The target is the flagellar biosynthesis protein FlgN from Gammaproteobacteria: MTALAAEQLIAQQLHNLQQLEELLSVEKEVLQKQSPQALTAVTEQKEALLKDIQQLDEQNAQNIILKNEVKSGIHQQEIAEIEAILLRCKDKNQVNGQIIQQSSLAAERMKNSLLENHNRSSMTYNSKGKKSGGLSSLGIKA

The starting nanobody, numbered sequentially along its chain: QVQLVETGGGLVQPGGSLRLSCTASGFDFSRSIMTWYRQAPGKQRELVAVIVPVDGATNYTDSVRGRFTISRDNTKNMVYLQMNSLKPEDTAVYYCNVLGRNSWGQGTQVTVSS

Co-folded model of the target and the binder:
């Protein structure tokens, strides 16, 4: 059994969330330009990245070494960064959802697909019947 | 199988310019969102610029906005970073990558010496 060092696992999740934050900023620009090919690329990458984030969180939730180090406060700076990025991602995702809902009827099929994907992404962060925003492996509830 | 090779780094004086190049292979470049990252000594790797496919949007971290320009050539599978008005704080190893990918090449060193 070889587990990544707890520091490496946290750094990987921080990296994934930094990429998600940038992708959400790009999504906003692409939505405003109404570029179908660019939006398809963004949507595919958003789904892949959210799956990676979820899978790593599930893996981290089972890592005893990481759990103990988080409780000991060893990774406070990285966890605070992760929490800050996660909150910004939720805010940007809400803005992008509003843009999708206000799109013209000419983009109705794309709008419906984007809203469906957006709603699925929001459910990843809810708990208690829906997952709440956060990363349970790091003790973050947002 | 994905290969990304960065070139064009070097030593320049403040205010100078460099153009970085990235040769890509092993994936569908024309549909990929391409990025430049940089990592200064003792710091975490940070996103610098992003470009979507098909003459799409670009975005930049605030510290380089207006000075750096990302571009792509889908016929050559290449990504570029034109860096103008370079500052000592731009000193770093620069990496290109596909957005979402977590494996890194060797990068190219940019050093801006005052």
């Amino acid at each position: 059994m070889t587990a990544l060092a707890a520091e490496q696992l946290i750094a990987q999740q921080l990296h994934n969330l930094q990429q998600l934050e940038e992708l959400l900023s790009v999504e906003k620009e692409v939505l405003q330009k109404q570029s179908p090919q660019a939006l398809t690329a963004v949507t595919e990458q958003k789904e892949a990245l959210l799956k990676d984030i979820q899978q790593l969180d599930e893996q981290n939730a089972q890592n005893i070494i990481l759990k103990n180090e988080v409780k000991s406060g060893i990774h406070q700076q990285e966890i605070a960064e992760i929490e800050a990025i996660l909150l910004r991602c939720k805010d940007k995702n809400q803005v992008n959802g509003q843009i999708i809902q206000q799109s013209s009827l000419a983009a109705e099929r794309m709008k419906n697909s984007l809203l469906e994907n957006h709603n699925r992404s929001s459910m990843t962060y809810n708990s208690k019947g829906k997952k709440s925003g956060g990363l349970s492996s790091l003790g973050i509830k947002a | 199988q994905v290969q990304l090779v960065e070139t064009g780094g070097g030593l320049v004086q403040p205010g100078g310019s460099l153009r970085l190049s990235c040769t890509a292979s092993g994936f569908d470049f024309s549909r990929s969102i391409m990025t430049w990252y940089r990592q200064a000594p003792g710091k975490q790797r940070e996103l610098v610029a992003v470009i979507v496919p098909v003459d799409g949007a670009t975005n930049y971290t605030d510290s380089v906005r207006g000075r750096f320009t990302i571009s792509r050539d889908n016929t050559k599978n290449m990504v570029y970073l034109q860096m103008n008005s370079l500052k000592p704080e731009d000193t770093a190893v620069y990496y290109c990558n596909v957005l979402g990918r977590n494996s890194w090449g060797q990068g190219t060193q940019v050093t801006v010496s005052s």

All structures and changes in binding described here are computed predictions, not laboratory measurements.

The first trial, A57D/G100R, weakens the modelled interaction. Initially, the binder's Ala57 in CDR2 rests against target Glu29, and Gly100 in CDR3 hydrogen-bonds through its backbone to target Gln19. The mutant cannot be placed reliably. Repulsion from the target's glutamate or crowding around the arginine could be responsible.

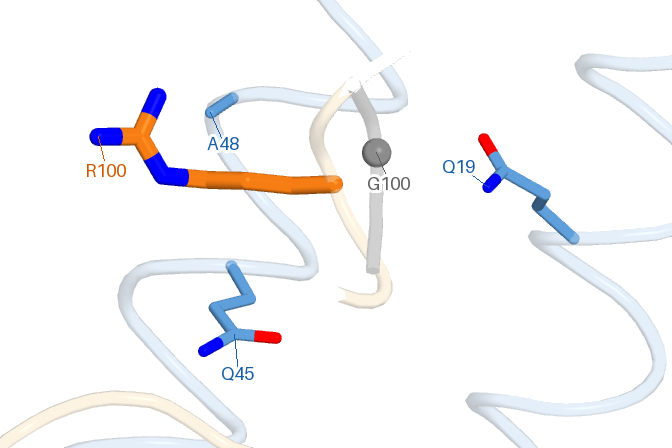
G100R, with the old residue in gray, the new in orange, and target Gln19, Gln45 and Ala48 in blue. Each close-up shows one of several predicted models, with close polar atoms joined by dashes; the text counts only contacts that most of the models share.

N59Q/G100Y also gives a weaker modelled interaction than the starting design, which remains the incumbent. Both mutations replace hydrogen-bonding residues, Asn59 being a partner of target Glu22. With the new binding geometry uncertain, neither can be singled out.

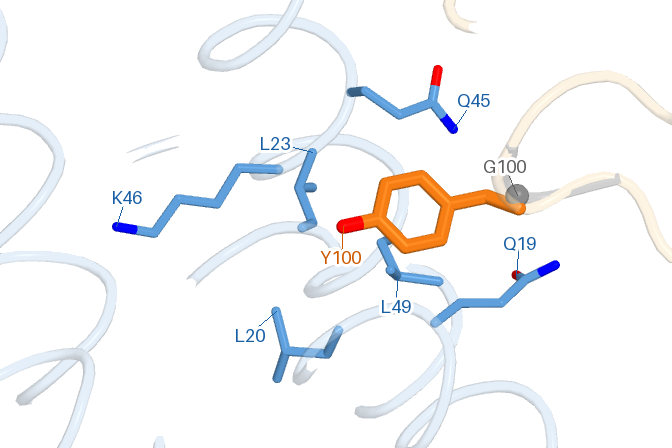
G100Y, overlaid on the earlier design's pose, with target Gln19, Leu23, Gln45 and Leu49.

With A57I, the modelled interaction becomes much stronger, and the mutant is the new incumbent. Where alanine touched target Glu29, isoleucine reaches target Val30 and Lys33, while binder Asp55 gains a hydrogen bond to target Ser35. The larger hydrocarbon side chain probably suits the nonpolar surface offered by a valine and the stem of a lysine.

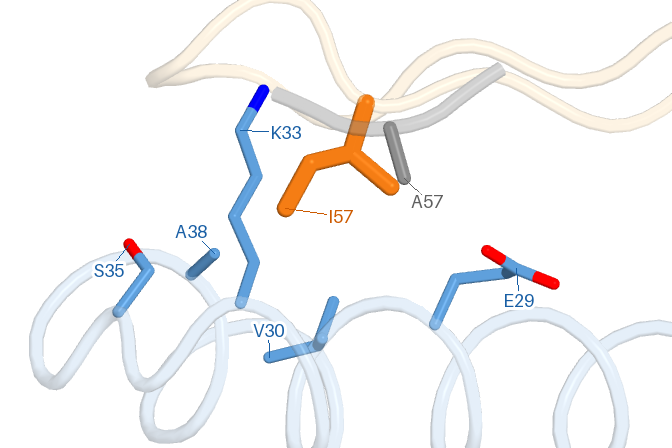
A57I among target Glu29, Val30 and Lys33.

On this background, G100N makes the modelled interaction weaker. Asparagine reaches target Leu49, but the backbone hydrogen bonds from position 100 to target Gln19 and from binder Leu99 to target Gln45 disappear. Glycine may permit a close fit that a side chain disturbs.

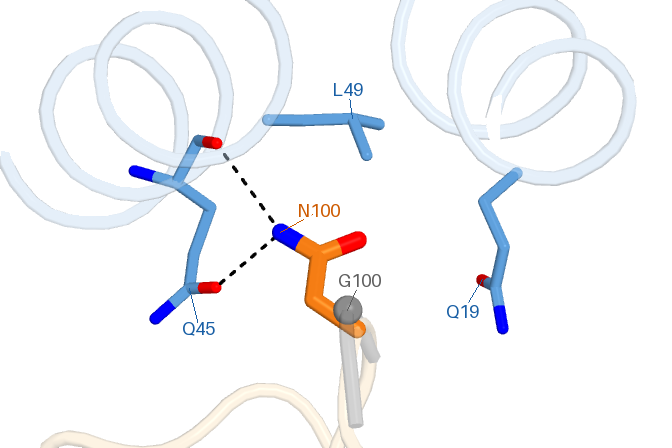
G100N beside target Gln19, Gln45 and Leu49.

G100S weakens the modelled interaction too. Serine keeps the backbone bond to target Gln19 and adds a hydrogen bond to target Gln45. However, binder Leu99 shifts its packing from target Gln45 to Gln19, and binder Asn102 trades a bond to target His15 for one to Gln12. A new hydrogen bond may not repay the rearrangement around it.

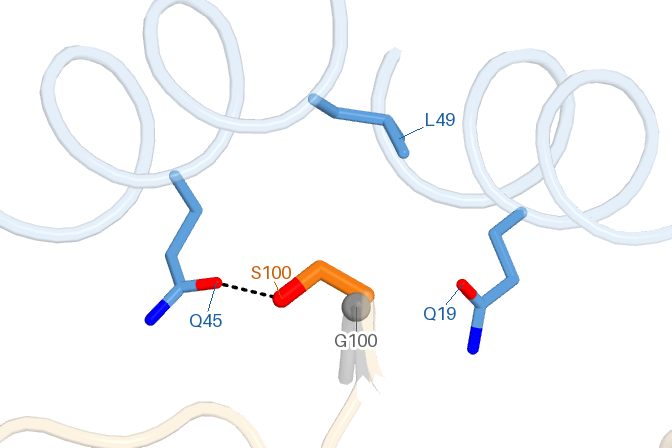
G100S with target Gln19, Gln45 and Leu49.

L99Y leaves the modelled interaction far weaker. The incumbent's leucine lies against target Leu23 and Gln45, with a backbone hydrogen bond to the latter. Tyrosine touches target Gln19 and Leu23 but loses both links to Gln45, suggesting that its bulky ring fits poorly here.

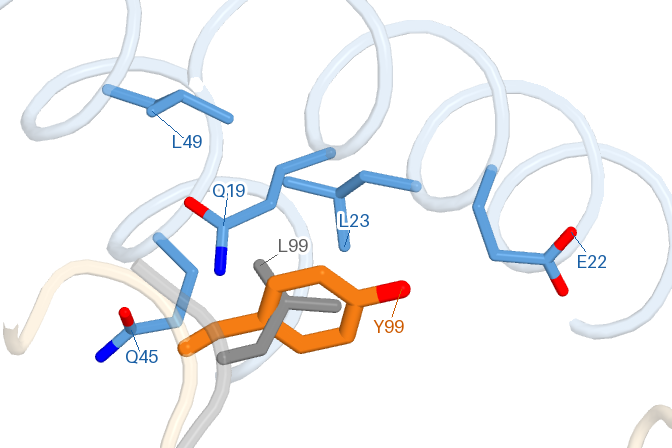
L99Y amid target Gln19, Leu23 and Gln45.

The next trial, G100T, yields a weaker modelled interaction. Like asparagine, threonine exchanges the backbone bond to target Gln19 for contact with target Leu49, and binder Leu99 lets go of target Gln45. Branching so near the backbone may distort the loop.

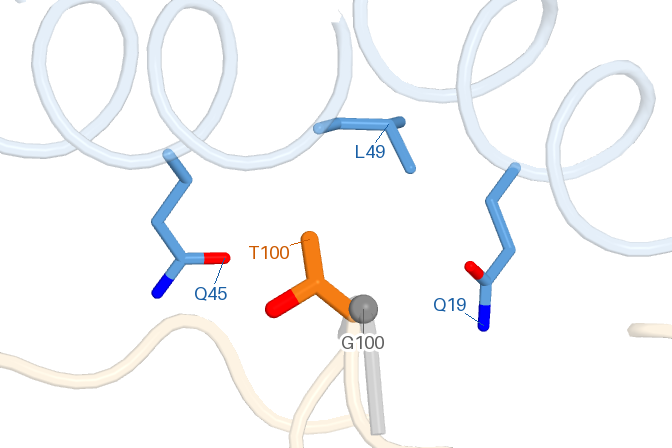
G100T near target Gln19, Gln45 and Leu49.

The modelled interaction weakens sharply with P53A. The binder's proline sits against target Ala41, and the alanine mutant has no dependable placement. Because proline restricts its own backbone, it may shape CDR2 as well as supply a nonpolar contact.

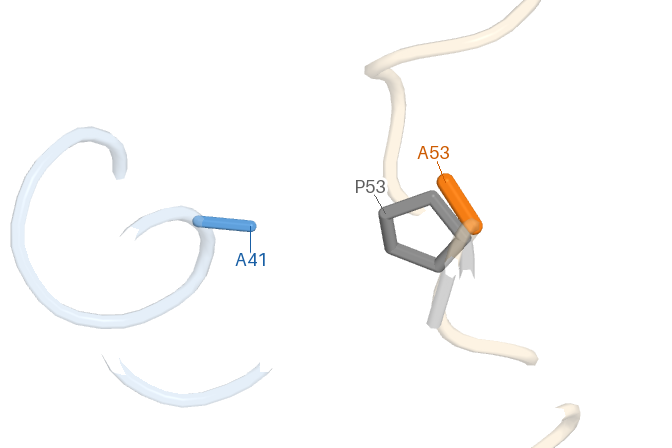
P53A opposite target Ala41.

I57V/L99R likewise makes the modelled interaction much weaker, leaving the complex's arrangement uncertain. Valine shortens the side chain that reached target Val30 and Lys33, while arginine brings charge to a position that faced the nonpolar target Leu23. Either or both could explain the loss.

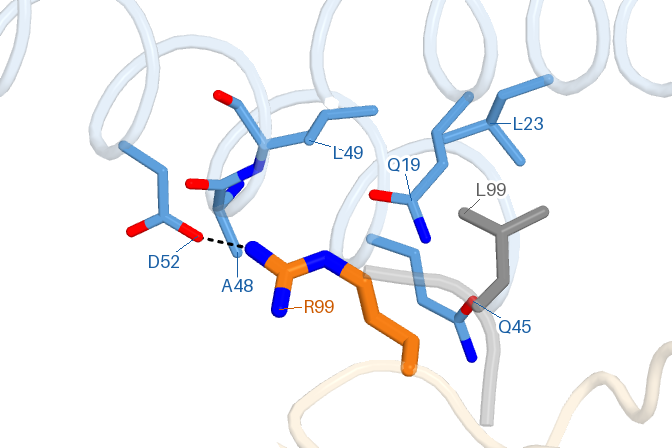
L99R with target Gln19, Leu23, Gln45 and Asp52.

G100H results in a weaker modelled interaction. Histidine retains the backbone bond to target Gln19, touches target Ala48 and Leu49, and hydrogen-bonds to target Asp52, yet binder Leu99 loses its hold on target Gln45. Every single mutation of Gly100 so far costs some of that neighbouring contact, which may be why glycine fares better.

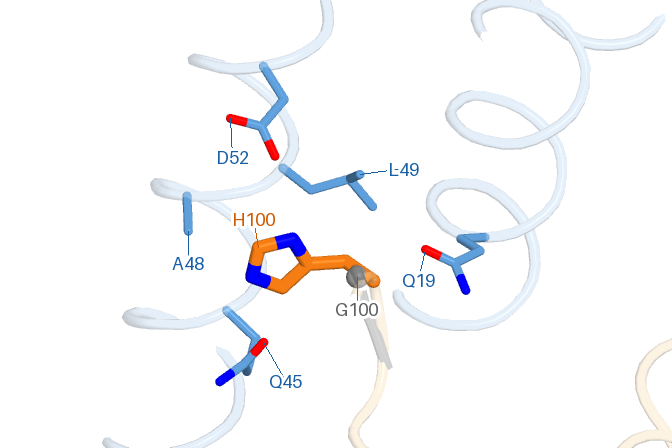
G100H alongside target Gln19, Ala48, Leu49 and Asp52.

N59D strengthens the modelled interaction and joins A57I in the incumbent. The contacts do not explain why. Asparagine's hydrogen bond to target Glu22 gives way to a normally unfavourable pairing of negative charges, and binder Leu99 loses packing against target Gln45, although binder Asp55 now nestles against target Ser35.

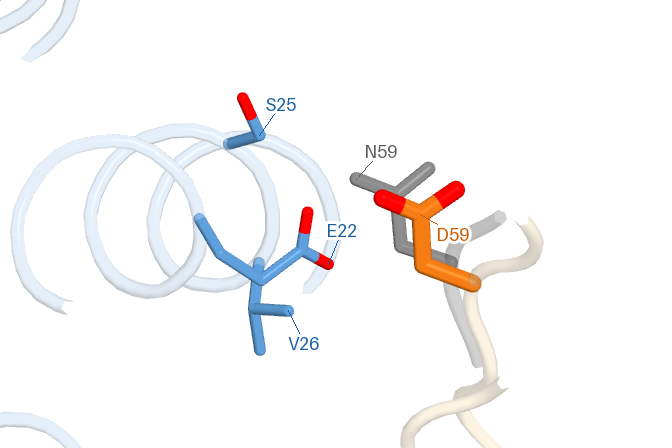
N59D near target Glu22, Ser25 and Val26.

With V50I/L99I, the modelled interaction grows stronger again, and both mutations are carried forward. Ile50 keeps valine's contacts with target Glu22 and Val26. Ile99 leans on target Gln19 and Gln45, giving up leucine's contact with target Leu23 and its backbone bond to Gln45. In the binder's framework, Tyr37 leaves target His15 and hydrogen-bonds to target Glu22, which is no longer close to binder Asp59. The gain may come from this wider settling, and cannot be assigned to either mutation alone.

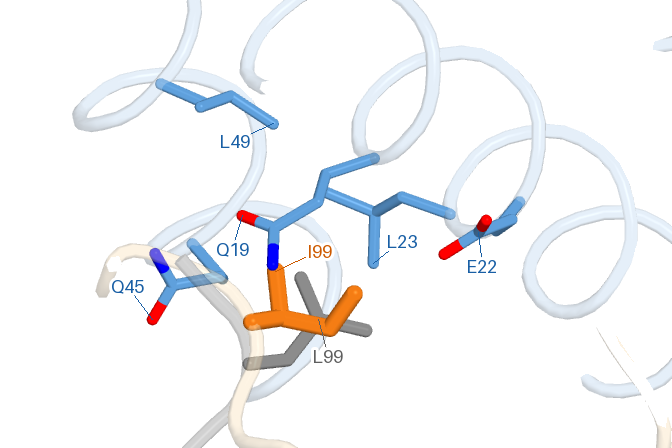
L99I among target Gln19, Glu22, Leu23 and Gln45.

Against this incumbent, R31T/I57F greatly weakens the modelled interaction. Arg31 in CDR1 formed a salt bridge with target Glu44, whereas threonine finds no lasting partner. Phenylalanine keeps isoleucine's contacts with target Glu29, Val30 and Lys33 and adds Ala38, but binder Tyr37 parts from target Glu22. The missing charge pair and the ring's bulk are both plausible causes.

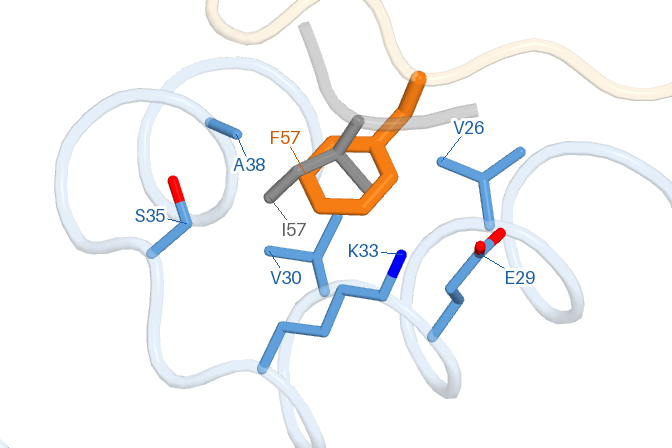
I57F with target Glu29, Val30, Lys33 and Ala38.

D55Q produces a far weaker modelled interaction. Both aspartate and glutamine hydrogen-bond to target Ser35, so the local contacts offer little explanation. Over in CDR3, Arg101 loses a backbone bond to target Gln19, hinting that the longer, neutral side chain may shift how the binder sits.

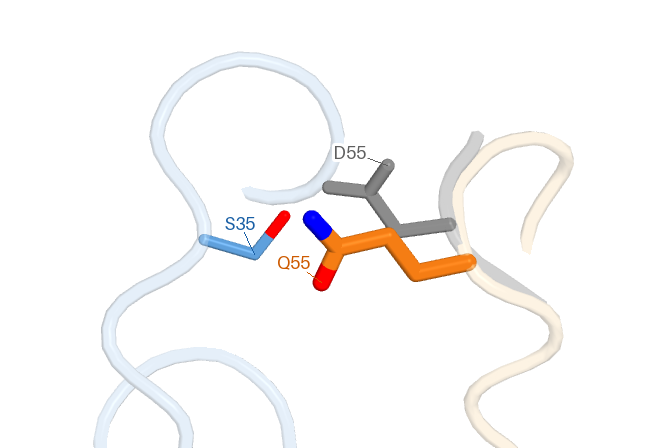
D55Q next to target Ser35.

After I57L, the modelled interaction is much weaker. Leucine still meets target Glu29 and Lys33 but misses Val30. Binder Val54 also loses target Ala38, and binder Tyr37 loses target Glu22. Since leucine and isoleucine are isomers, the position of the branch appears to matter here, beyond hydrophobicity alone.

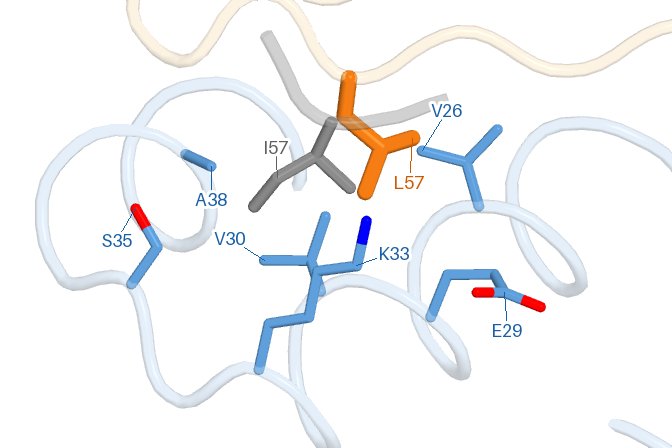
I57L beside target Glu29, Val30, Lys33 and Ala38.

V54G weakens the modelled interaction. Valine covered target Gln37 and Ala38, while glycine only grazes Gln37. Binder Val52 picks up the contact with target Ala38, but binder Arg101 loses its backbone bond to target Gln19. Removing the side chain probably sacrifices packing and loosens CDR2.

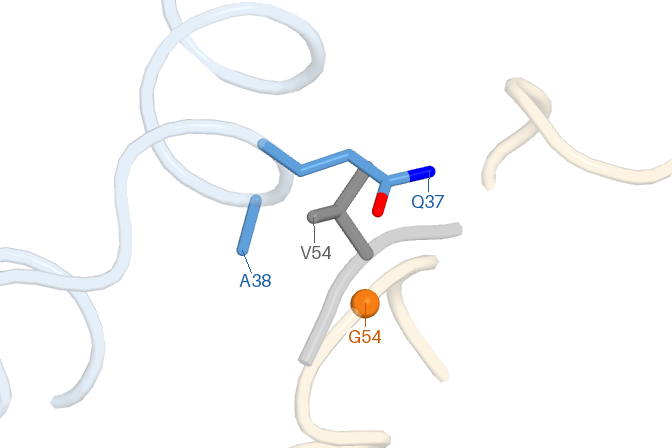
V54G facing target Gln37 and Ala38.

With V52L/I99L, the modelled interaction gets far weaker. Leu52 adds target Val42 to the existing contact with target Val26, and Leu99 touches target Gln19 and Gln45 as isoleucine did. The losses lie elsewhere: binder Arg31's salt bridge to target Glu44, binder Ile33's contact with target Val42, and binder Tyr37's hydrogen bond to target Glu22. Leu52 may displace its neighbours, though the two mutations are not separated.

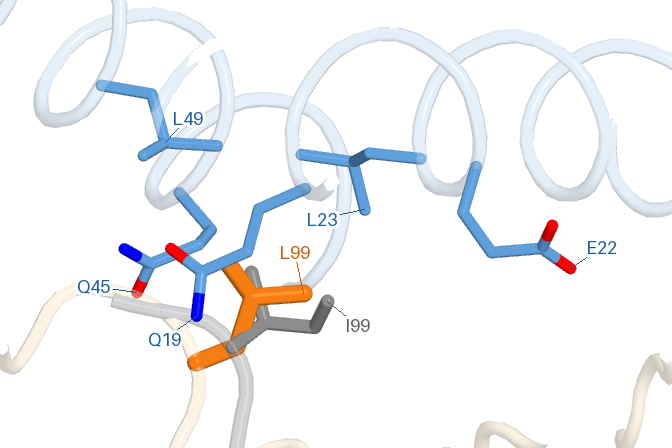
I99L amid target Gln19, Glu22, Leu23 and Gln45.

The best design overall is V50I/A57I/N59D/L99I, with a confidently predicted interface and a much stronger modelled interaction than the start: QVQLVETGGGLVQPGGSLRLSCTASGFDFSRSIMTWYRQAPGKQRELVAIIVPVDGITDYTDSVRGRFTISRDNTKNMVYLQMNSLKPEDTAVYYCNVIGRNSWGQGTQVTVSS

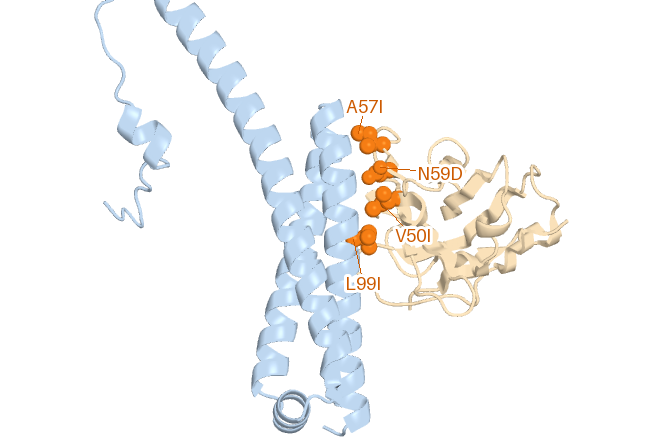
The final complex, with FlgN in pale blue, the nanobody in pale orange and the mutated side chains as orange spheres.

Against this largely helical site on FlgN, the predictions favor a CDR2 with closely fitted nonpolar side chains. The clearest case is Ile57, against target Glu29, Val30 and Lys33, where alanine and leucine both fare much worse. Binder Pro53 and Val54 are worth keeping against target Ala41, Gln37 and Ala38, while binder Ile50 and Val52 cover target Val26. Aspartate is preferred to glutamine at position 55, beside target Ser35, and to asparagine at 59, for unclear reasons given the nearby target Glu29.

In CDR3, the predictions favor an aliphatic residue at 99, with isoleucine supported only alongside Ile50, and glycine at 100, whose backbone bonds to target Gln19. The best design also pairs binder Arg31 with target Glu44 and binder Tyr37 with target Glu22, though neither is tested alone. The changes to avoid are adding a side chain at 100, placing tyrosine at 99, trimming 53 or 54, and gaining a local contact at the expense of established ones nearby.